# Antibody Fv designs against a Microbacterium DUF3263 protein

The target is a DUF3263 domain-containing protein from Microbacterium: MSPAELLAFEAANPGWSSNKEMRIRRELQVTPPRYLQLLLRAADSTEGMLADPITARLVRSPGRRARVAAQR

The starting Fv, with its heavy (H:) and light (L:) chains each numbered sequentially and prefixed to distinguish them from the target, is: VH: EVQLVQSGAEVKKPGESLKISCKGSGYTFEKYLMHWVRQAPGQRLEWMGSILGEFGLTAYNQKFKDRFVFSLDTSVSTAYLQISSLKAEDTAVYYCARTQTLWFAYWGQGTTVTVSS VL: DIQMTQSPSSVSASVGDRVTITCSASQGFRYKFNWYQQKPGKAPKLLIYHASTLQSGVPSRFSGSGSGTDFTLTISSLQPEDFATYYCQYFSETQRTFGGGTKLEIK

The two are predicted to dock like this:
């Protein structure tokens, strides 16, 4: 999964729901906890910022980071 | 309302240089990628590269790594494309475009550059 | 890196016709795929992003579909104002590749 792909999926599927979790498993073939880890790394990367700096900034917001931390 | 306004048409001779401007308004200029797209007469759109002010990041299409330089002046919300050592094949319309996240939702009106002897 | 094949290169059609334009990319992810319309002397205009989502203000006669590497733009009932050149676009971190374009002429 490239940073551009992760951020594109997040931009198209904002928020969090059981439907999004099912789409993550089906379309991206990763678990939702793994997706969140990869997404946070993508949002902090140069490649991610050059792909979609807006979505990357939203992913780095305090609410998103707290969800990732809670899933550890 | 997001607007991108470009500098006027240029007529140049081979070997000269030019600098095209693109002034953005209606948004926080440094937080969005600004892209440059070229279209030679009768040809497809070609992405040239992008620049992001917030982190000072640039990406160039490999075709345009030589003679083409992107820059910003965030104090006046303006992006620049500088072309040096102009060639006849640089004759084209040059667009600036801003992404809405991943797609080009906003375009400048284009700057027509003609390079002829 | 990313290569795009857009077809047909041109099409001539009548008002009311259904028109279909296709694009194949060497790499595919529907969320990185867009369609643009360009009229002579004008900047391109975004029609569709994420392969199938209409941009605000775009008429509902335009639709996009596809996944993987193959994508389609459809105009369900052609109008006189739809004469233009249409471009598909696929992007990555380092490239925003446009298709070769499809010139749509209205009879």
């Amino acid at each position: 999964m490239s940073p551009a792909e992760l951020l594109a999926f997040e931009a198209a599927n904002p928020g969090w729901s059981s439907n999004k979790e099912m789409r993550i498993r089906r379309e991206l073939q990763v678990t939702p906890p793994r997706y969140l880890q990869l997404l946070l790394r993508a949002a902090d990367s140069t490649e991610g910022m050059l792909a979609d700096p807006i979505t990357a900034r939203l992913v780095r917001s305090p609410g998103r980071r707290a969800r990732v931390a809670a899933q550890r | 309302e997001v607007q991108l306004v470009q500098s006027g048409a240029e007529v140049k001779k081979p070997g000269e240089s030019l600098k095209i401007s693109c002034k953005g308004s209606g948004y926080t200029f440094e937080k969005y990628l600004m892209h440059w797209v070229r279209q030679a007469p009768g040809q497809r759109l070609e992405w040239m590269g992008s620049i992001l002010g917030e982190f000072g990041l640039t990406a160039y299409n490999q075709k345009f790594k030589d003679r083409f330089v992107f820059s910003l002046d965030t104090s006046v919300s303006t992006a620049y494309l500088q072309i040096s050592s102009l060639k006849a094949e640089d004759t084209a319309v040059y667009y600036c475009a801003r992404t809405q996240t991943l797609w080009f939702a906003y375009w400048g009106q284009g700057t027509t550059v003609t390079v002829s002897s | 890196d990313i290569q795009m094949t857009q077809s047909p290169s041109s099409v001539s059609a009548s008002v009311g016709d259904r028109v279909t334009i296709t694009c194949s990319a060497s790499q595919g992810f529907r969320y990185k795929f867009n369609w643009y319309q360009q009229k002579p002397g004008k900047a391109p205009k975004l029609l569709i992003y994420h392969a199938s989502t209409l941009q605000s203000g775009v008429p509902s006669r335009f639709s996009g579909s596809g996944s993987g590497t193959d994508f389609t733009l459809t105009i369900s009932s052609l109008q006189p104002e739809d004469f233009a050149t249409y471009y598909c676009q696929y992007f990555s971190e380092t490239q925003r590749t446009f298709g070769g374009g499809t010139k749509l002429e209205i009879k």

Every structure and outcome here comes from a prediction, and real binding may differ.

## 1. H:p.Phe55Tyr + H:p.Ala59Trp

We begin with H:p.Phe55Tyr + H:p.Ala59Trp, which ranks worse than the starting Fv, our baseline. In CDR-H2, H:Tyr55 rests against the target's Met49, as phenylalanine does, and adds a hydrogen bond to Arg60. H:Trp59 meets Leu50, just as alanine does. The contacts alone don't explain the drop. Tryptophan may be too bulky here, but we cannot separate the substitutions, and neither is kept.

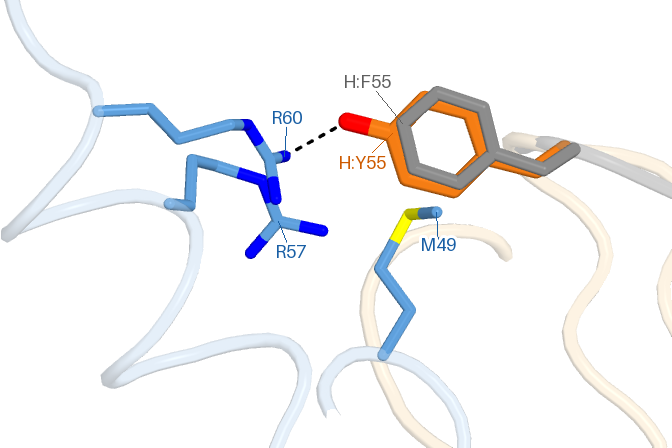
H:p.Phe55Tyr near Met49, Arg57 and Arg60, with the old side chain in gray, the new one in orange and target residues in blue. These views use one predicted model apiece and draw its polar contacts as dashes; the text goes by what most predictions agree on, which may be fewer bonds.

## 2. H:p.Ser50Tyr + H:p.Thr58Lys

The design with H:p.Ser50Tyr + H:p.Thr58Lys scores far below the baseline. Both original CDR-H2 residues only graze the target's Leu50. With the larger replacements, the model cannot settle on a reliable arrangement of the complex, so we have no new contacts to read. Crowding near Leu50 is one possible cause, and we leave both behind.

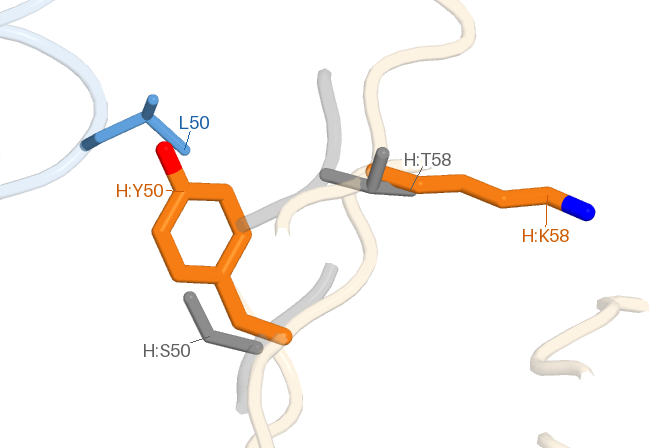
H:p.Ser50Tyr + H:p.Thr58Lys near Leu50, with the variant superimposed on the earlier design's pose.

## 3. H:p.Leu33Ile

With H:p.Leu33Ile, predicted binding is sharply reduced. In CDR-H1, leucine lies against the target's Leu50 and Pro53. Isoleucine keeps those partners and also reaches Ala51, but H:Leu57 loses Met49 and H:Ala59 loses Leu50. Isoleucine branches closer to the backbone, which may shift the target enough to loosen the neighbouring contacts. Shape seems to matter here as well as hydrophobicity, and leucine stays.

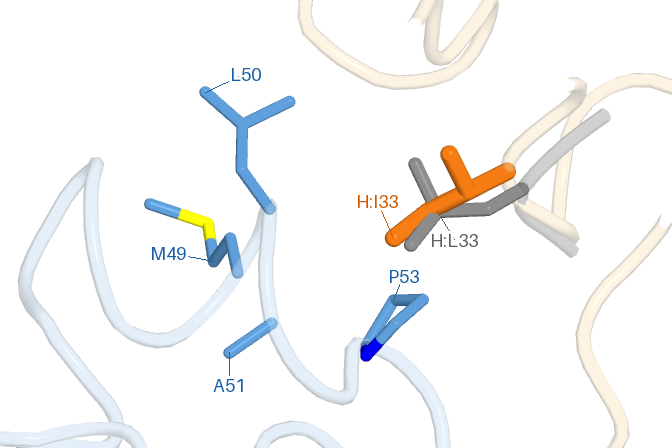
H:p.Leu33Ile beside Met49, Leu50, Ala51 and Pro53.

## 4. L:p.Thr94Val

L:p.Thr94Val outperforms the baseline in silico. This CDR-L3 threonine has no stable partner on the target, whereas valine settles against Leu50. Exchanging a hydroxyl for a methyl preserves the shape and plausibly suits that nonpolar neighbour better. The gain comes even though L:Glu93 loses its packing and backbone hydrogen bond with Ala4. We carry valine forward.

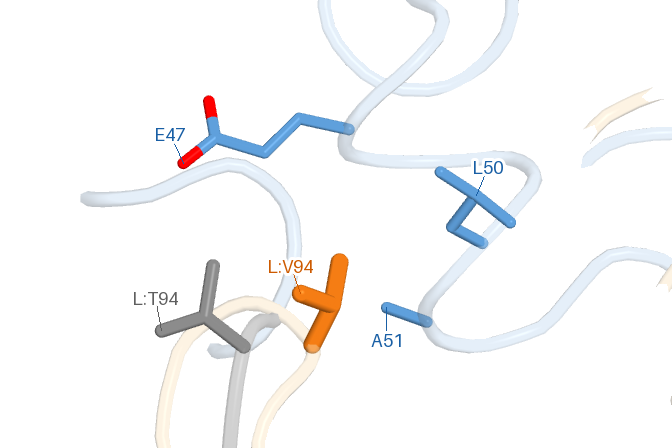
L:p.Thr94Val beside Glu47, Leu50 and Ala51.

## 5. H:p.Thr101Ser

For H:p.Thr101Ser, the predicted effect is positive. In the current baseline, this CDR-H3 threonine sits against the target's Asp52 and Ile54. Serine gives up that packing and forms a hydrogen bond with Asp52. Without the methyl group, the hydroxyl may be freer to face the acidic residue, at least in these surroundings. Serine joins the baseline.

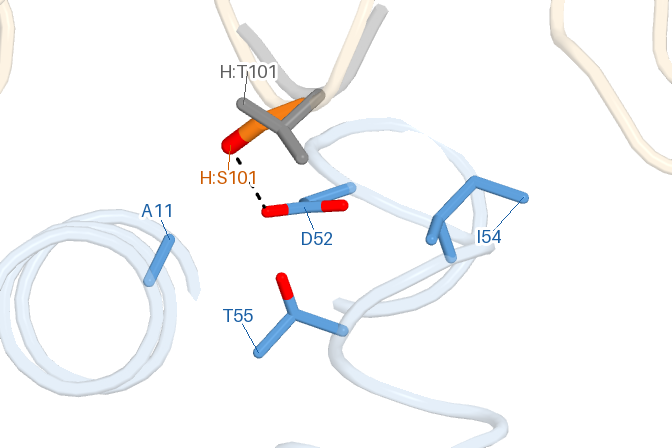
H:p.Thr101Ser among Ala11, Asp52, Ile54 and Thr55.

## 6. H:p.Leu102Thr + L:p.Lys32Leu

Predicted binding is improved by H:p.Leu102Thr + L:p.Lys32Leu. In CDR-H3, H:Leu102 touches the target's Ala8 and Ala51, while the smaller threonine lies against Asp52. In CDR-L1, L:Lys32 makes a salt bridge with Glu5, and leucine trades it for packing along Ala4, Glu5 and Ala8. L:Arg96 also loses its hydrogen bond to the Ala51 backbone.

Notice that Ala8 passes from a heavy-chain leucine to a light-chain one. A nonpolar side chain may cover this alanine-rich helix face better than lysine does, but the credit belongs to the pair, and both go forward.

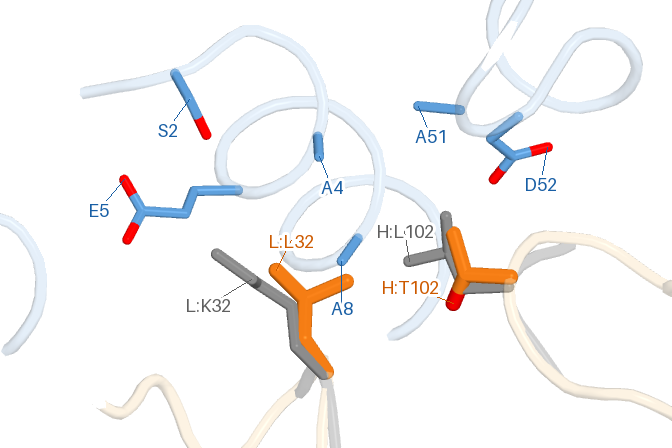
L:p.Lys32Leu + H:p.Leu102Thr with Ser2, Ala4, Glu5, Ala8, Ala51 and Asp52.

## 7. H:p.Glu30Thr

H:p.Glu30Thr leaves predicted binding essentially unchanged. Neither residue at this CDR-H1 position keeps hold of the target, which probably explains why removing the charge matters so little. The baseline stands.

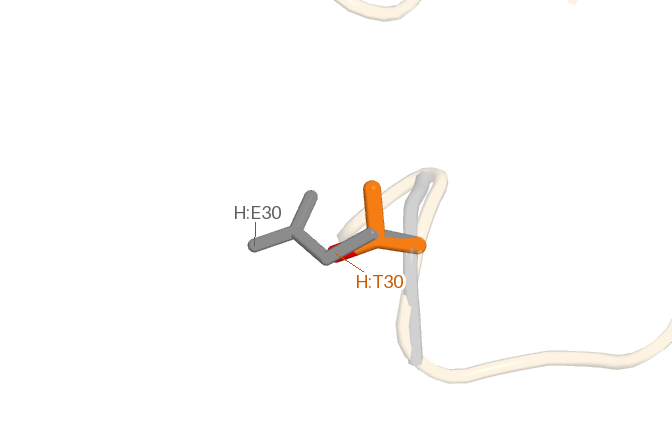
H:p.Glu30Thr, with no target residue near enough to show.

## 8. H:p.Lys31Asp + H:p.Phe55Asn

H:p.Lys31Asp + H:p.Phe55Asn ranks level with the baseline. H:Lys31 lies against the target's Arg57 and makes a backbone hydrogen bond with it, despite their shared positive charge. Aspartate keeps both interactions and removes the charge conflict, but forms no salt bridge. Meanwhile, H:Asn55 only brushes Met49, where phenylalanine makes fuller contact. A gain and a loss may cancel, or both may be minor. Neither substitution is retained.

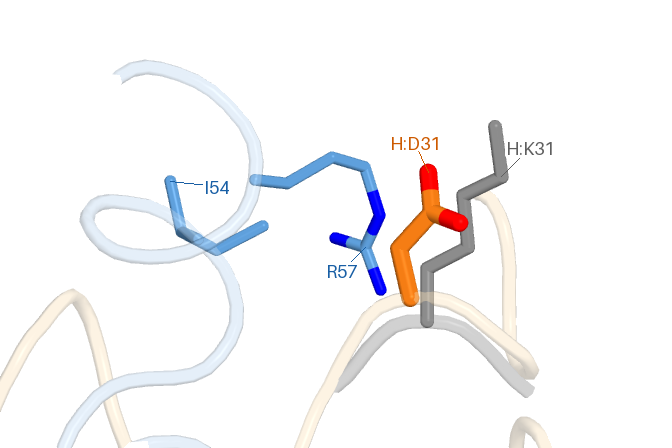
H:p.Lys31Asp near Ile54 and Arg57.

## 9. H:p.Lys31Arg + L:p.Tyr90Asp

The predicted effect of H:p.Lys31Arg + L:p.Tyr90Asp is neutral. H:Arg31 still brings a positive charge against the target's Arg57, and the backbone hydrogen bond disappears. In CDR-L3, aspartate loses the faint contact between L:Tyr90 and Glu5. The contact of L:Val94 with Leu50, which has faded in the baseline, returns. These appear to be marginal interactions, and we keep the baseline.

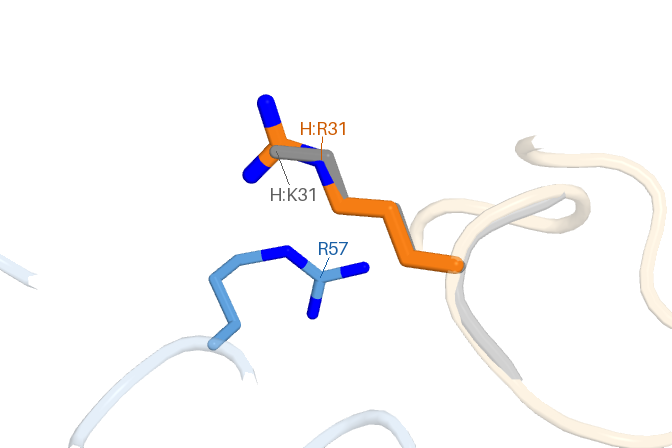
H:p.Lys31Arg beside Arg57.

## 10. H:p.Thr99Ser

H:p.Thr99Ser scores about the same as the baseline. Although it sits in CDR-H3, this position makes no lasting target contact as either residue. The methyl group appears dispensable, but removing it brings no benefit, so threonine remains.

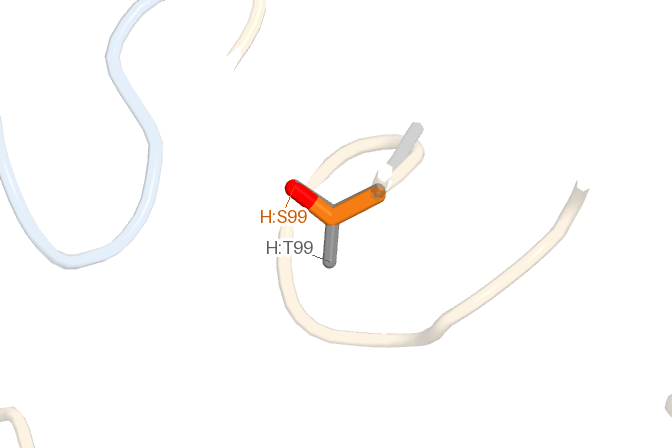
H:p.Thr99Ser, with no target residue within drawing range.

## 11. H:p.Leu52Ala + L:p.Tyr31Phe

H:p.Leu52Ala + L:p.Tyr31Phe underperforms in silico by a wide margin. In CDR-H2, H:Leu52 covers the target's Met49 and Pro53, and alanine reaches neither. In CDR-L1, L:Tyr31 lies along Ala8, Phe9 and Ala12 and hydrogen-bonds to Arg23 and Glu27. Phenylalanine, lacking the hydroxyl, loses those bonds and exchanges Ala12 for Glu5.

The changes spread: H:Thr102 leaves Asp52 and L:Phe29 leaves Leu28, while L:His50 gains Ala8, L:Glu93 gains Glu47 and L:Val94 regains Leu50. Either the lost hydrophobic cover or the lost hydrogen bonds could account for the fall, and we discard both substitutions.

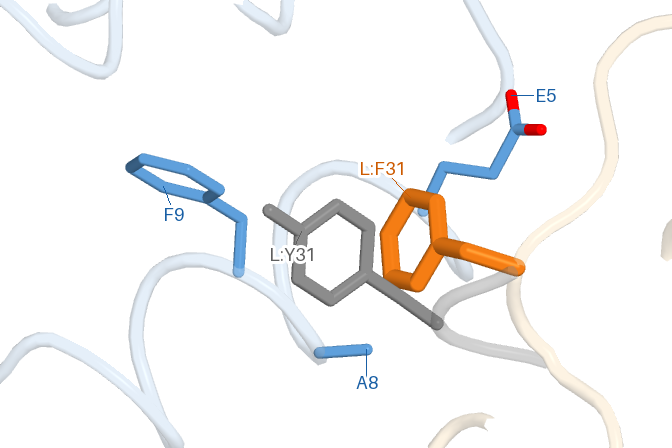
L:p.Tyr31Phe near Glu5, Ala8 and Phe9, with the old binder superimposed on the new pose.

## 12. H:p.Lys31Leu

With H:p.Lys31Leu, predicted binding is about unchanged. Leucine preserves the packing and backbone hydrogen bond with the target's Arg57 while removing the positive charge. Because this substitution comes alone, it suggests that the charge conflict costs little. Together with the aspartate and arginine designs, it points to a tolerant position, and lysine stays.

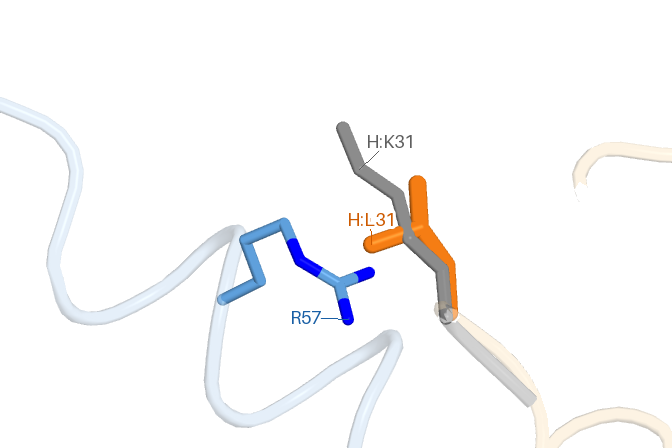
H:p.Lys31Leu beside Arg57.

## 13. L:p.Ser52Thr

L:p.Ser52Thr ranks alongside the baseline. Neither side chain at this CDR-L2 position engages the target consistently, so the added methyl presumably has nothing to act on. We keep serine.

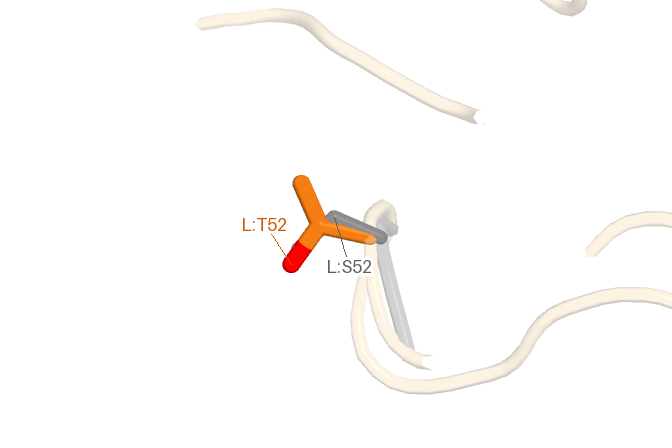
L:p.Ser52Thr, with no target residue close enough to appear.

## 14. H:p.Tyr32Phe + H:p.Thr102Ser

For H:p.Tyr32Phe + H:p.Thr102Ser, the predicted effect is negligible. In CDR-H1, phenylalanine meets the target's Ile54 as tyrosine does, suggesting that the ring supplies this contact. H:Ser102 only skims Ala51 and Asp52, where threonine rests against Asp52, and L:Arg96 recovers its hydrogen bond to the Ala51 backbone. These small shifts may offset each other. The pair is not adopted.

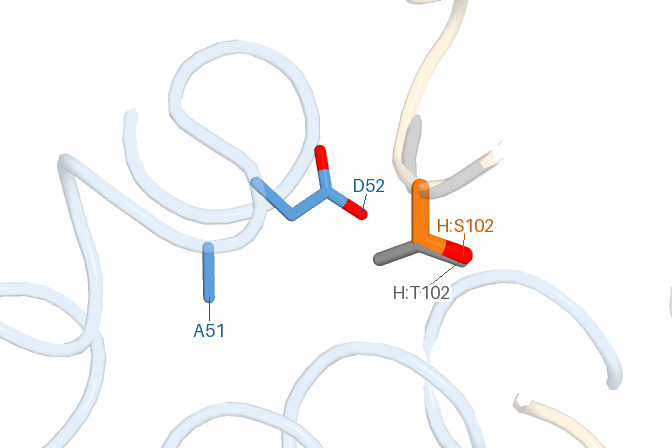
H:p.Thr102Ser near Ala51 and Asp52.

## 15. H:p.Ser101Thr + L:p.Glu93Gly

H:p.Ser101Thr + L:p.Glu93Gly scores on a par with the baseline. Restoring threonine exchanges the hydrogen bond to the target's Asp52 for packing against Asp52 and Ile54. In CDR-L3, glycine removes a negative charge close to Glu47 and only lightly touches Ala4, Glu47 and Ala51. L:Val94 regains Leu50, and L:Arg96 again bonds to the Ala51 backbone.

Serine outranks threonine in design 5, so relief of the charge conflict may be offsetting its loss here. Alternatively, serine may matter less now that position 102 has changed. The baseline is retained.

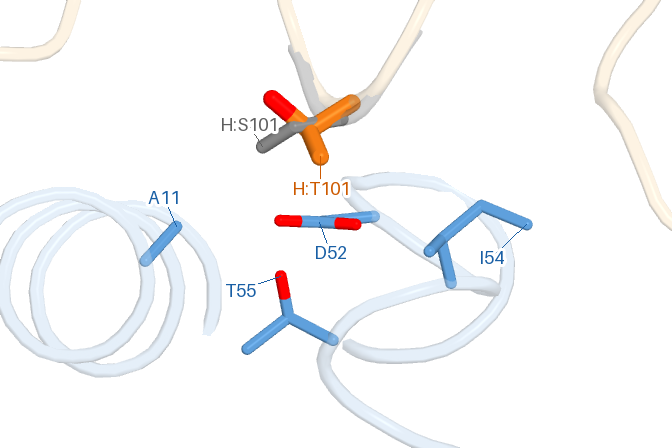
H:p.Ser101Thr among Ala11, Asp52, Ile54 and Thr55.

## The resulting Fv and what the target favors

The best overall is design 6, carrying H:p.Thr101Ser + H:p.Leu102Thr + L:p.Lys32Leu + L:p.Thr94Val. It ranks far better than the starting Fv, and its interface is predicted with confidence.

Its sequence is: VH: EVQLVQSGAEVKKPGESLKISCKGSGYTFEKYLMHWVRQAPGQRLEWMGSILGEFGLTAYNQKFKDRFVFSLDTSVSTAYLQISSLKAEDTAVYYCARTQSTWFAYWGQGTTVTVSS VL: DIQMTQSPSSVSASVGDRVTITCSASQGFRYLFNWYQQKPGKAPKLLIYHASTLQSGVPSRFSGSGSGTDFTLTISSLQPEDFATYYCQYFSEVQRTFGGGTKLEIK

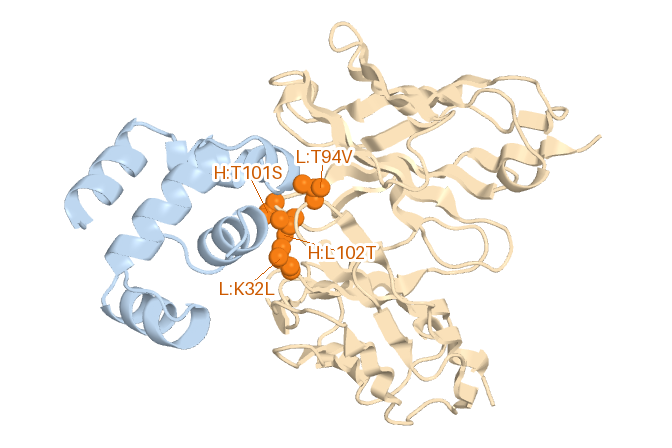
The whole final complex, with the target in pale blue, the binder in pale orange and side chains that differ from the start as orange spheres.

So what should we offer this target? Around Met49, Leu50 and Pro53, the predictions favor closely fitted hydrophobic side chains: leucines at H:33, H:52 and H:57, with small residues at H:50 and H:59. Valine is favored at L:94, although its contact with Leu50 comes and goes and is not steady in the final model. Beside Asp52, they favor small hydroxyl-bearing residues at H:101 and H:102. An aromatic ring at H:32 covers Ile54.

Along the helix bearing Ala4 and Ala8, the predictions favor leucine at L:32, in combination with H:Thr102, and keeping L:Tyr31, which combines ring packing with hydrogen bonds to Arg23 and Glu27. The modelled salt bridges from H:Glu54 to Arg57 and from L:Arg30 to Glu27 complement the target's charges, but their contribution is untested.

The predictions argue against isoleucine at H:33, against the bulkier CDR-H2 pairs near Leu50, and against shortening H:Leu52 while removing the hydroxyl of L:Tyr31. They show little to gain from the substitutions at H:31, or at H:30, H:99 and L:52, which make no steady contact with the target.